The target was a ribosomal protein/NADH dehydrogenase domain-containing protein from Acytosteliales, possibly a single domain of it.

Target sequence: MQRFYKVLDLPKPKQYSALYKAYCMQKIYLYNTEKITFITSKYGKDVTGSRMFKYTYLEPFKYWNSDVQFEEKKMISGEPGVEIKKVDGTVHFIAGRGKTADQLITEVLEKADGKKINVNIPDY

Starting nanobody, numbered sequentially along the chain: QVQLQESGGGLVQAGGSLRLSCAVSGITVSDAFLYWYRQAPGKQRELVAIILFLGFTTYADSAKGRFTISRDNTKNTVYLQMDNLKPEDTAVYYCNAVLPYGEYWGQGTQVTVSS

Predicted complex (target, then binder):
């Protein structure tokens, strides 16, 4: 399990209801999207943003989008970023080098037809 | 053992076409970043084309509109279709694969474009 709750500045959830609350803070539906590949690089300049993007969004994406395929590729070097395949067969790549996770999510939502759902998160 | 073997180079007239092949063994091409590079005499090796995991492609400015990188997963082979060739395309062309655990190069294939 990815530790996405840490990047949301949340304590480690001890129960499923606390984990569900953390998922609700990143409730995003992806439309017209077949597959997303998260690409991180071990070496190279300015590769941290792609790593933080994966830590923040991979698990919530999986939770809310069971019909979308998600893959992570940890590469020794090369081009970190996000590769998106749409259901019509078109493919997009969003370069991650030099970008923060916040910059990446903006571009990813545009290409993956993503819609963030704001939820009222009650106490446990 | 990972091996990359380029083929399809040769001598061609300006305006002509060539299709380079890179036969790959020891890995599955869909698991790698796949690149074509070239190196002309006395020049630095330069990137020509990239193909990513889901099929995204990008090209150096000098290759855009003339060259097409592709991948055949069933033959485990990467291609570079080169159209409208120019004398400045004369170089040794190299196939390169980058994986989670390493980076591999072919031996190169010579492309010579006569005017």
């Amino acid at each position: 399990m990815q530790r996405f709750y840490k990047v949301l500045d949340l304590p480690k959830p001890k129960q499923y209801s606390a984990l569900y609350k953390a998922y609700c803070m990143q409730k995003i539906y992806l439309y017209n999207t077949e597959k997303i590949t998260f690409i991180t690089s071990k070496y190279g300049k300015d590769v941290t943003g792609s790593r933080m993007f994966k830590y923040t969004y991979l698990e919530p994406f999986k939770y809310w989008n069971s019909d979308v395929q998600f893959e992570e590729k940890k590469m020794i070097s090369g081009e970190p970023g996000v590769e998106i395949k749409k259901v019509d067969g078109t493919v997009h790549f969003i370069a991650g080098r030099g970008k923060t996770a916040d910059q990446l999510i903006t571009e990813v939502l545009e290409k993956a037809d993503g819609k963030k759902i704001n939820v009222n998160i009650p106490d446990y | 053992q990972v091996q990359l073997q380029e083929s399809g180079g040769g001598l061609v007239q300006a305006g002509g076409s060539l299709r380079l092949s890179c036969a790959v063994s020891g890995i599955t091409v869909s698991d790698a970043f796949l690149y074509w590079y070239r190196q002309a005499p006395g020049k630095q090796r330069e990137l020509v084309a990239i193909i990513l995991f889901l099929g995204f492609t990008t090209y150096a400015d000098s290759a855009k509109g003339r060259f097409t990188i592709s991948r055949d997963n069933t033959k485990n082979t990467v291609y570079l279709q080169m159209d409208n060739l120019k004398p400045e395309d004369t170089a040794v062309y190299y196939c390169n694969a980058v994986l989670p655990y390493g980076e591999y190069w072919g031996q190169g294939t010579q492309v010579t474009v006569s005017s």

All structures and binding effects described here are predictions, and none was measured.

The first variant, F56V in CDR2, sharply reduced predicted binding relative to the starting design, which served as the reference. The binder's Phe56 had packed against the target's strand residues Glu83, Val91, His92 and Phe93, while its backbone hydrogen-bonded to Glu83. With valine, no reliable pose emerged. A short, branched side chain probably could not cover the surface that the ring had spanned.

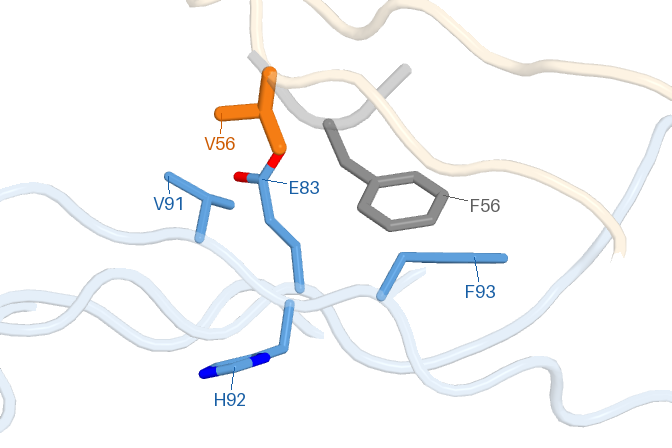
F56V is shown beside target Glu83, Val91, His92 and Phe93, with the old side chain gray, the new one orange and the target's residues blue. These views use one predicted model apiece and draw its polar contacts as dashes; some don't hold up in repeat predictions, and the text doesn't count them.

F56L also ranked below the reference, though by less than valine had. Its placement on the target was again uncertain. Leucine is hydrophobic and reaches farther than valine, so it may have replaced more of the ring's packing around target Val91 and Phe93.

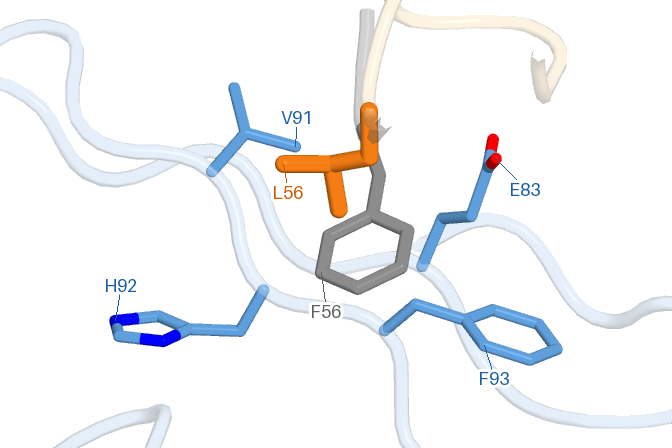
F56L is shown with target Glu83, Val91, His92 and Phe93.

F56G made a much poorer predicted binder, with no dependable pose. Glycine can still form a backbone hydrogen bond to target Glu83, but it offers no side chain for packing and loosens the loop. The backbone alone was apparently not enough at this position.

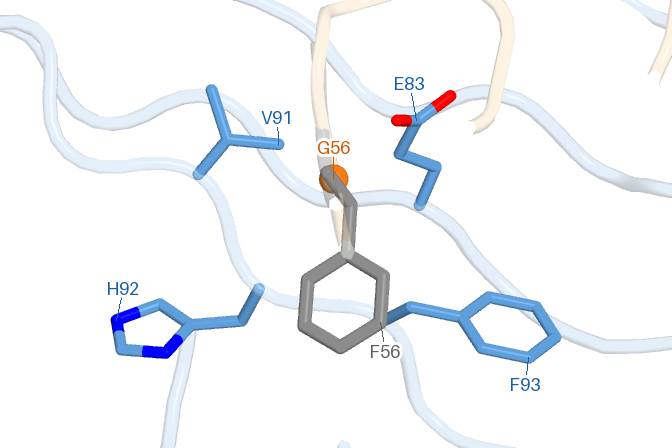
F56G is shown against target Glu83, Val91, His92 and Phe93.

Predicted affinity fell steeply when D31F in CDR1 was combined with G55L in CDR2. In the reference, the binder's Asp31 formed a salt bridge with target Lys73, and the backbone of its Gly55 bonded to target Glu83. The variant could not be placed with confidence. Phenylalanine removed the charge needed for the bridge, and leucine may have strained a turn suited to glycine, but the two effects could not be separated.

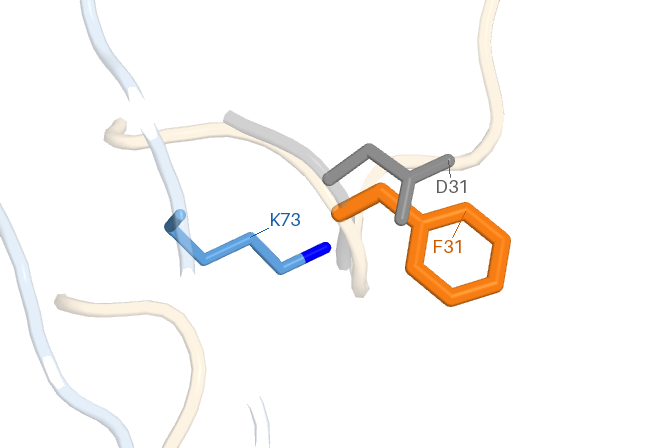
D31F is shown near target Lys73, with the variant laid onto the reference pose.

D31E with F33S, both in CDR1, was predicted to destabilize the complex severely. The binder's Phe33 had rested on target Ile39, Met75, Gly78 and Glu79, and no convincing pose remained after the change. Glutamate preserved the charge facing target Lys73, whereas serine gave up a hydrophobic contact. That made F33S the likelier cause, although the longer acid could also have fitted badly.

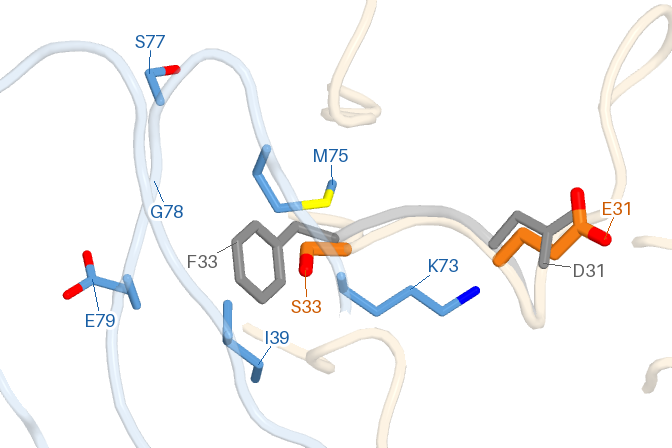
F33S and D31E are overlaid on the reference pose near target Ile39, Lys73, Met75, Gly78 and Glu79.

The pairing of L54R in CDR2 and Y101I in CDR3 ranked far lower and had no well-defined pose. The binder's Leu54 had packed on target Lys35 and Glu83, with a backbone hydrogen bond to the latter, while its Tyr101 only grazed target Ile76. Arginine may have disturbed the close CDR2 fit or been repelled by that lysine, though neither mutation was tested alone.

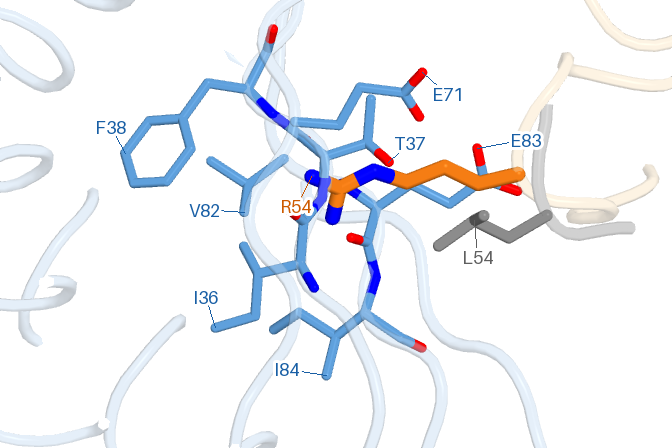
L54R is laid onto the reference pose among target residues including Thr37, Glu71, Glu83 and Ile84.

F33D together with V98P in CDR3 greatly reduced predicted binding, leaving the binding geometry unresolved. Aspartate put a negative charge where the binder's Phe33 had met target Ile39 and Met75, close to the acidic Glu79. The binder's Val98 had only brushed target Met75, Ile76 and Ser77, but proline could have bent the backbone that bonded to Ile76 from the next position. Either change might account for the loss.

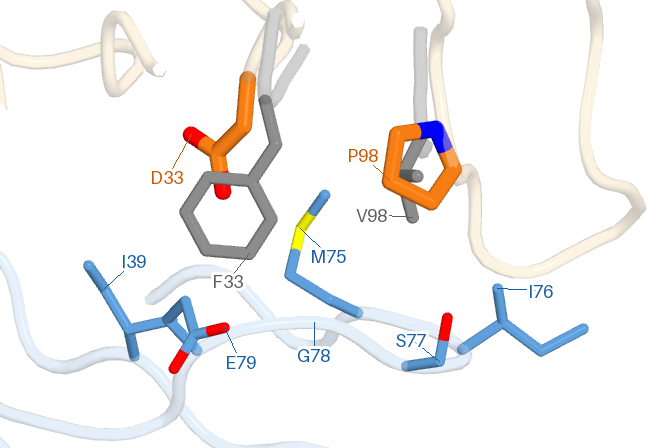
F33D and V98P are superimposed on the reference pose beside target Ile39, Met75, Ile76, Ser77, Gly78 and Glu79.

With L54I alone, predicted affinity dropped sharply and the model found no trustworthy pose. Isoleucine matches leucine in size and hydrophobicity but branches closer to the backbone. That shape may have interfered with packing on target Lys35 or with the backbone bond to target Glu83, suggesting that hydrophobicity alone did not satisfy this site.

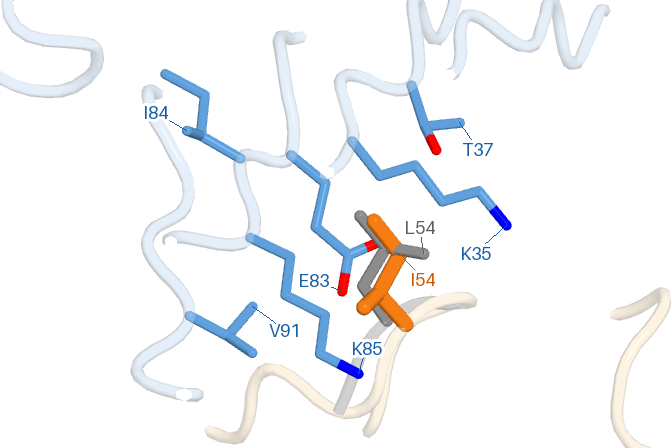
L54I is shown with target Lys35, Thr37, Glu83, Ile84, Lys85 and Val91.

F56Y combined with L99K in CDR3 gave a poorer predicted binder whose pose was uncertain. Tyrosine kept the ring but added a hydroxyl at the patch around target Val91 and Phe93, where it may have been hard to accommodate. The binder's Leu99 had made a backbone-to-backbone hydrogen bond with target Ile76. Lysine could in principle keep that bond, but it brought positive charge near target Lys74, so both mutations remained suspects.

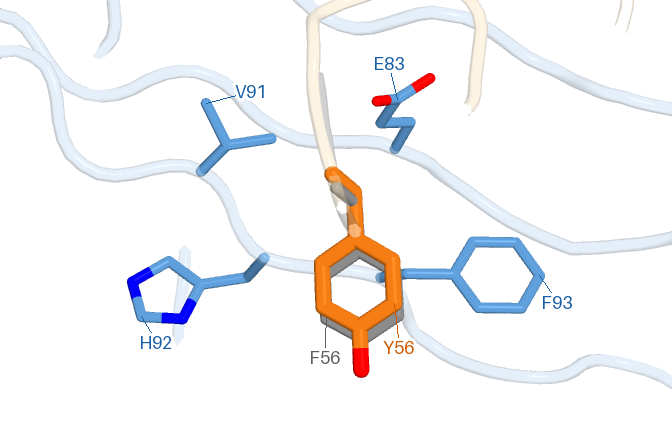
F56Y is shown next to target Glu83, Val91, His92 and Phe93.

L99T with P100M, both in CDR3, improved predicted binding, and this variant became the reference. The binder's Thr99 kept the backbone bond to target Ile76. Its Pro100 had packed on target Lys74 and Met75, whereas Met100 made only light contact with those residues and Ile76. The contacts therefore did not explain the gain. The loop may have settled more easily without proline, but the credit belonged to the pair.

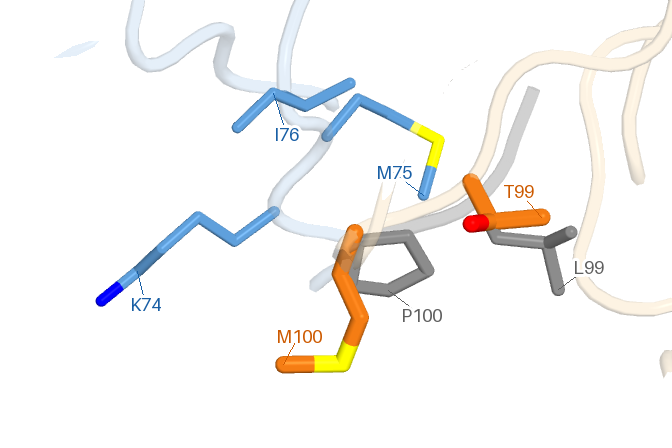
P100M and L99T are shown beside target Lys74, Met75 and Ile76.

Y35F in CDR1 together with F56Q ranked far below the new reference and yielded no credible pose. The binder's Tyr35 had made only glancing contact with target Gly78, so losing its hydroxyl seemed the smaller change. Glutamine replaced the ring on target Val91, His92 and Phe93 with a flexible polar group, and given the earlier results at position 56 it was the more probable cause.

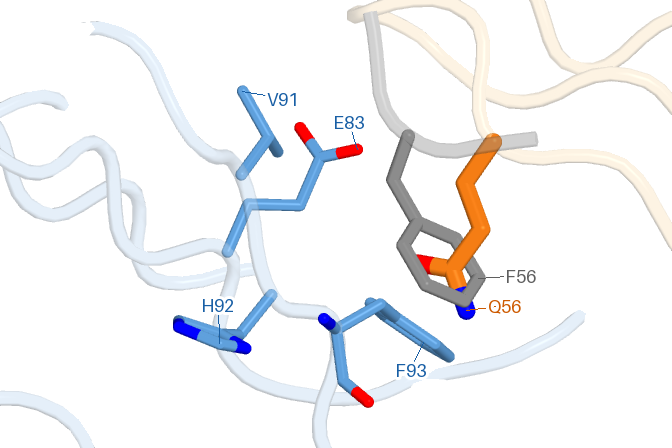
F56Q is shown facing target Glu83, Val91, His92 and Phe93.

S30E in CDR1 with T99E left predicted binding essentially unchanged, and neither was kept. The binder's Ser30 had lain at the edge of target Lys73, but Glu30 formed no lasting contact despite its complementary charge. Glu99 preserved the backbone bond to target Ile76, while the binder's Phe33 lost its packing on target Gly78. Position 99 appeared to accept quite different side chains because it bound through its main chain.

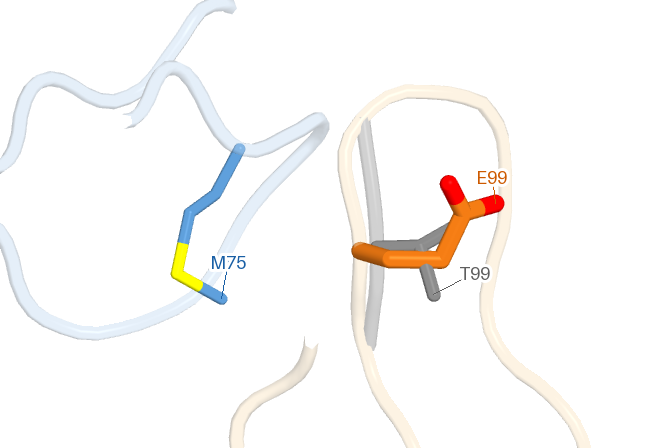
T99E is shown near target Met75.

Combining L52N in CDR2 with M100R was predicted to destabilize the complex strongly, and the nanobody could not be reliably positioned. The binder's Leu52 had packed on target Glu83 and Phe93, and asparagine, although similar in size, is a poor partner for an aromatic face. Arginine at the lightly engaged position 100 might also have been repelled by target Lys74.

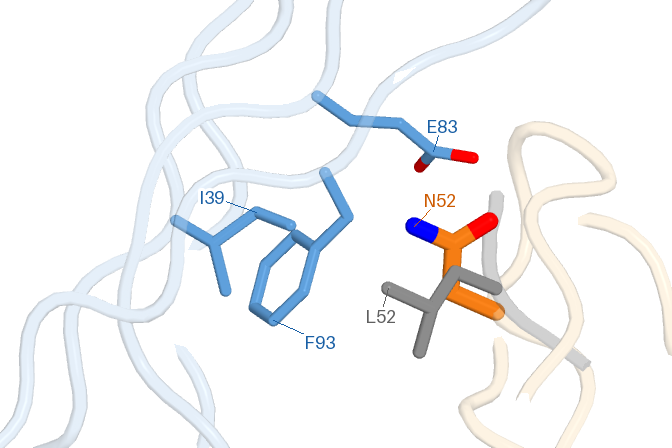
L52N is laid onto the reference pose beside target Ile39, Glu83 and Phe93.

L52D with M100P likewise made a far poorer predicted binder without a settled pose. Proline at position 100 had been compatible with the starting complex, so aspartate probably did most of the damage. It removed the hydrophobic contact with target Phe93 and placed a negative charge beside target Glu83, the residue to which the CDR2 backbone was bonded.

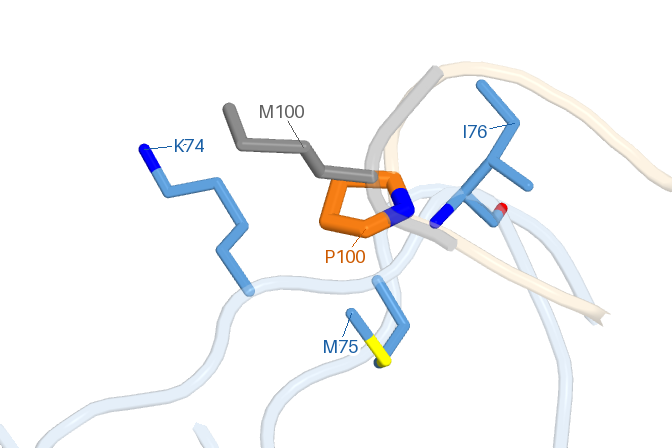
M100P is overlaid on the reference pose with target Lys74, Met75 and Ile76.

Predicted affinity rose with F33I and M100Q, and both were carried into a new reference. The binder's Phe33 had packed on target Ile39, Met75 and Gly78, while Ile33 packed only on Met75. Gln100 made the same light contacts with target Lys74, Met75 and Ile76 as methionine had. The contacts offered no clear reason for the gain, and neither mutation was isolated. Position 33 evidently did not need a ring, and a compact hydrophobic group on Met75 seemed sufficient.

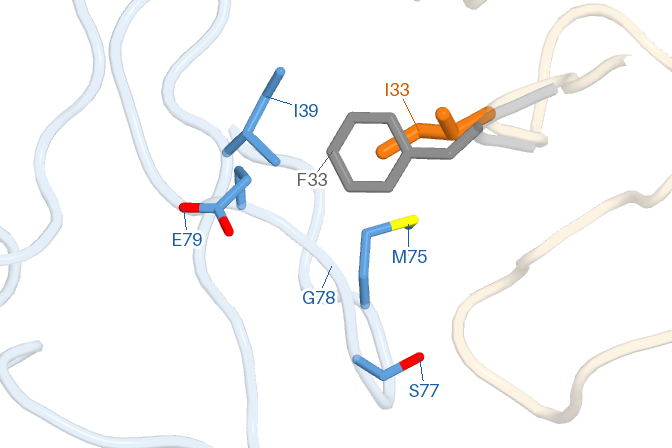
F33I is shown with target Ile39, Met75, Ser77, Gly78 and Glu79.

Y35R with F56L ranked lower than that reference. The binder's Tyr35 had no persistent target contact there, and Arg35 merely skimmed target Gly78. This time the Leu56 variant held a defined pose, keeping the backbone bond to target Glu83 and the packing on Val91, His92 and Phe93, but losing the packing on Glu83. That smaller footprint was consistent with the earlier decline for F56L alone, although arginine may have contributed.

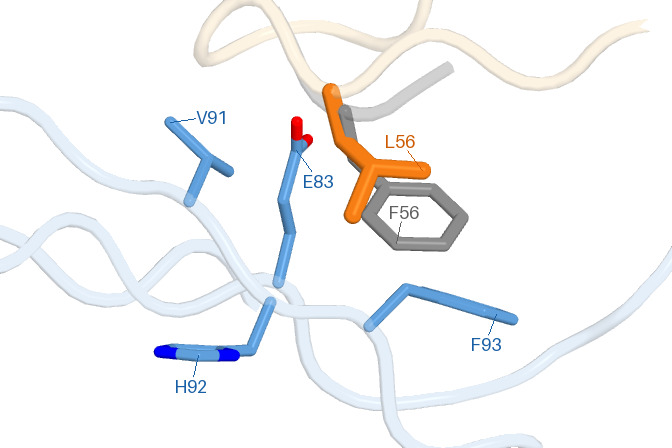
F56L is shown against target Glu83, Val91, His92 and Phe93.

E103I in CDR3 was predicted to stabilize the complex and was adopted into the reference. The binder's Glu103 had made faint contact with target Ser77, and Ile103 lightly touched both Ser77 and Ile76. Replacing a charge with a hydrophobic group beside Ile76 may have made this edge of the interface easier to bury, though the added contact was slight.

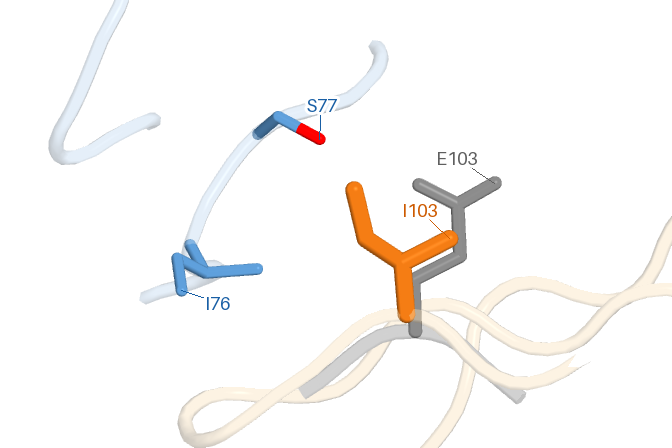
E103I is shown beside target Ile76 and Ser77.

Y35S ranked about level with the reference and was not retained. The binder's Tyr35 had by then been brushing target Gly78 and Glu79, whereas Ser35 made no steady contact. That the whole ring could go with so little effect suggested that this position contributed little to the modelled interface.

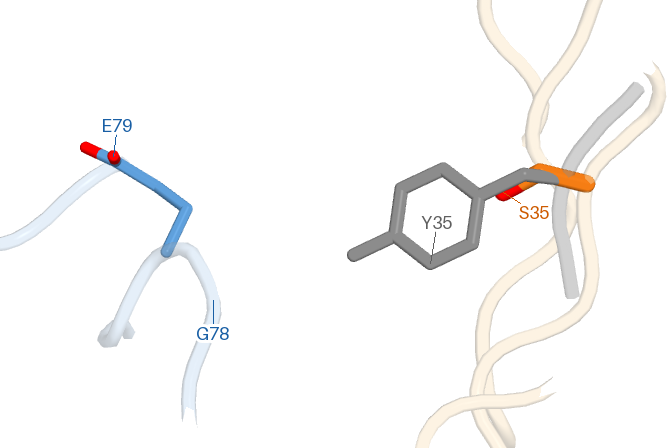
Y35S is shown near target Gly78 and Glu79.

The best design was therefore the E103I variant, which differed from the start by F33I, L99T, P100Q and E103I. It ranked far above the starting nanobody and had a confidently predicted interface.

Final sequence: QVQLQESGGGLVQAGGSLRLSCAVSGITVSDAILYWYRQAPGKQRELVAIILFLGFTTYADSAKGRFTISRDNTKNTVYLQMDNLKPEDTAVYYCNAVTQYGIYWGQGTQVTVSS

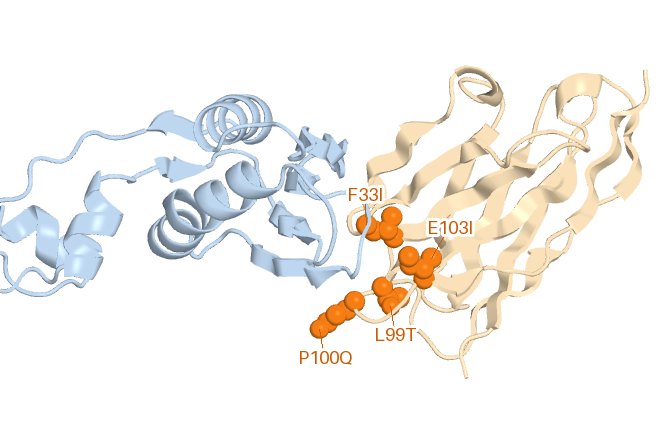
The whole final complex is shown with the target pale blue, the binder pale orange and the side chains that differ from the start as orange spheres.

The predictions favored an intact CDR2 pressed against the target's strands, with the backbone of binder residues 53 to 56 hydrogen-bonded to target Glu83. Around that anchor, the binder's Leu52 packed on target Glu83 and Phe93, and its Phe53, which was never varied, covered target Thr37, Ile39, Lys73 and Met75. Binder Leu54 lay against target Lys35, Thr37, Glu83, Ile84 and Lys85, and binder Phe56 spanned target Glu83, Val91, His92 and Phe93. Single mutations supported leucine at 54 and phenylalanine at 56. Combined mutations suggested, less firmly, keeping a hydrophobic residue at 52, glycine at 55 and aspartate at 31 for the salt bridge to target Lys73.

The gains came around target residues 74 to 77. There the predictions favored a hydrophobic side chain such as isoleucine at binder position 33 on target Met75, valine at 98 on Ser77, a backbone bond from 99 to Ile76, glutamine at 100 on Lys74 and isoleucine at 103 near Ile76. The side chains at binder positions 30, 35 and 99 appeared to allow some freedom. The changes to avoid were smaller or polar residues at 56, isoleucine at 54 and, on the evidence of paired mutations, polar or charged residues at 33, 52 and 54.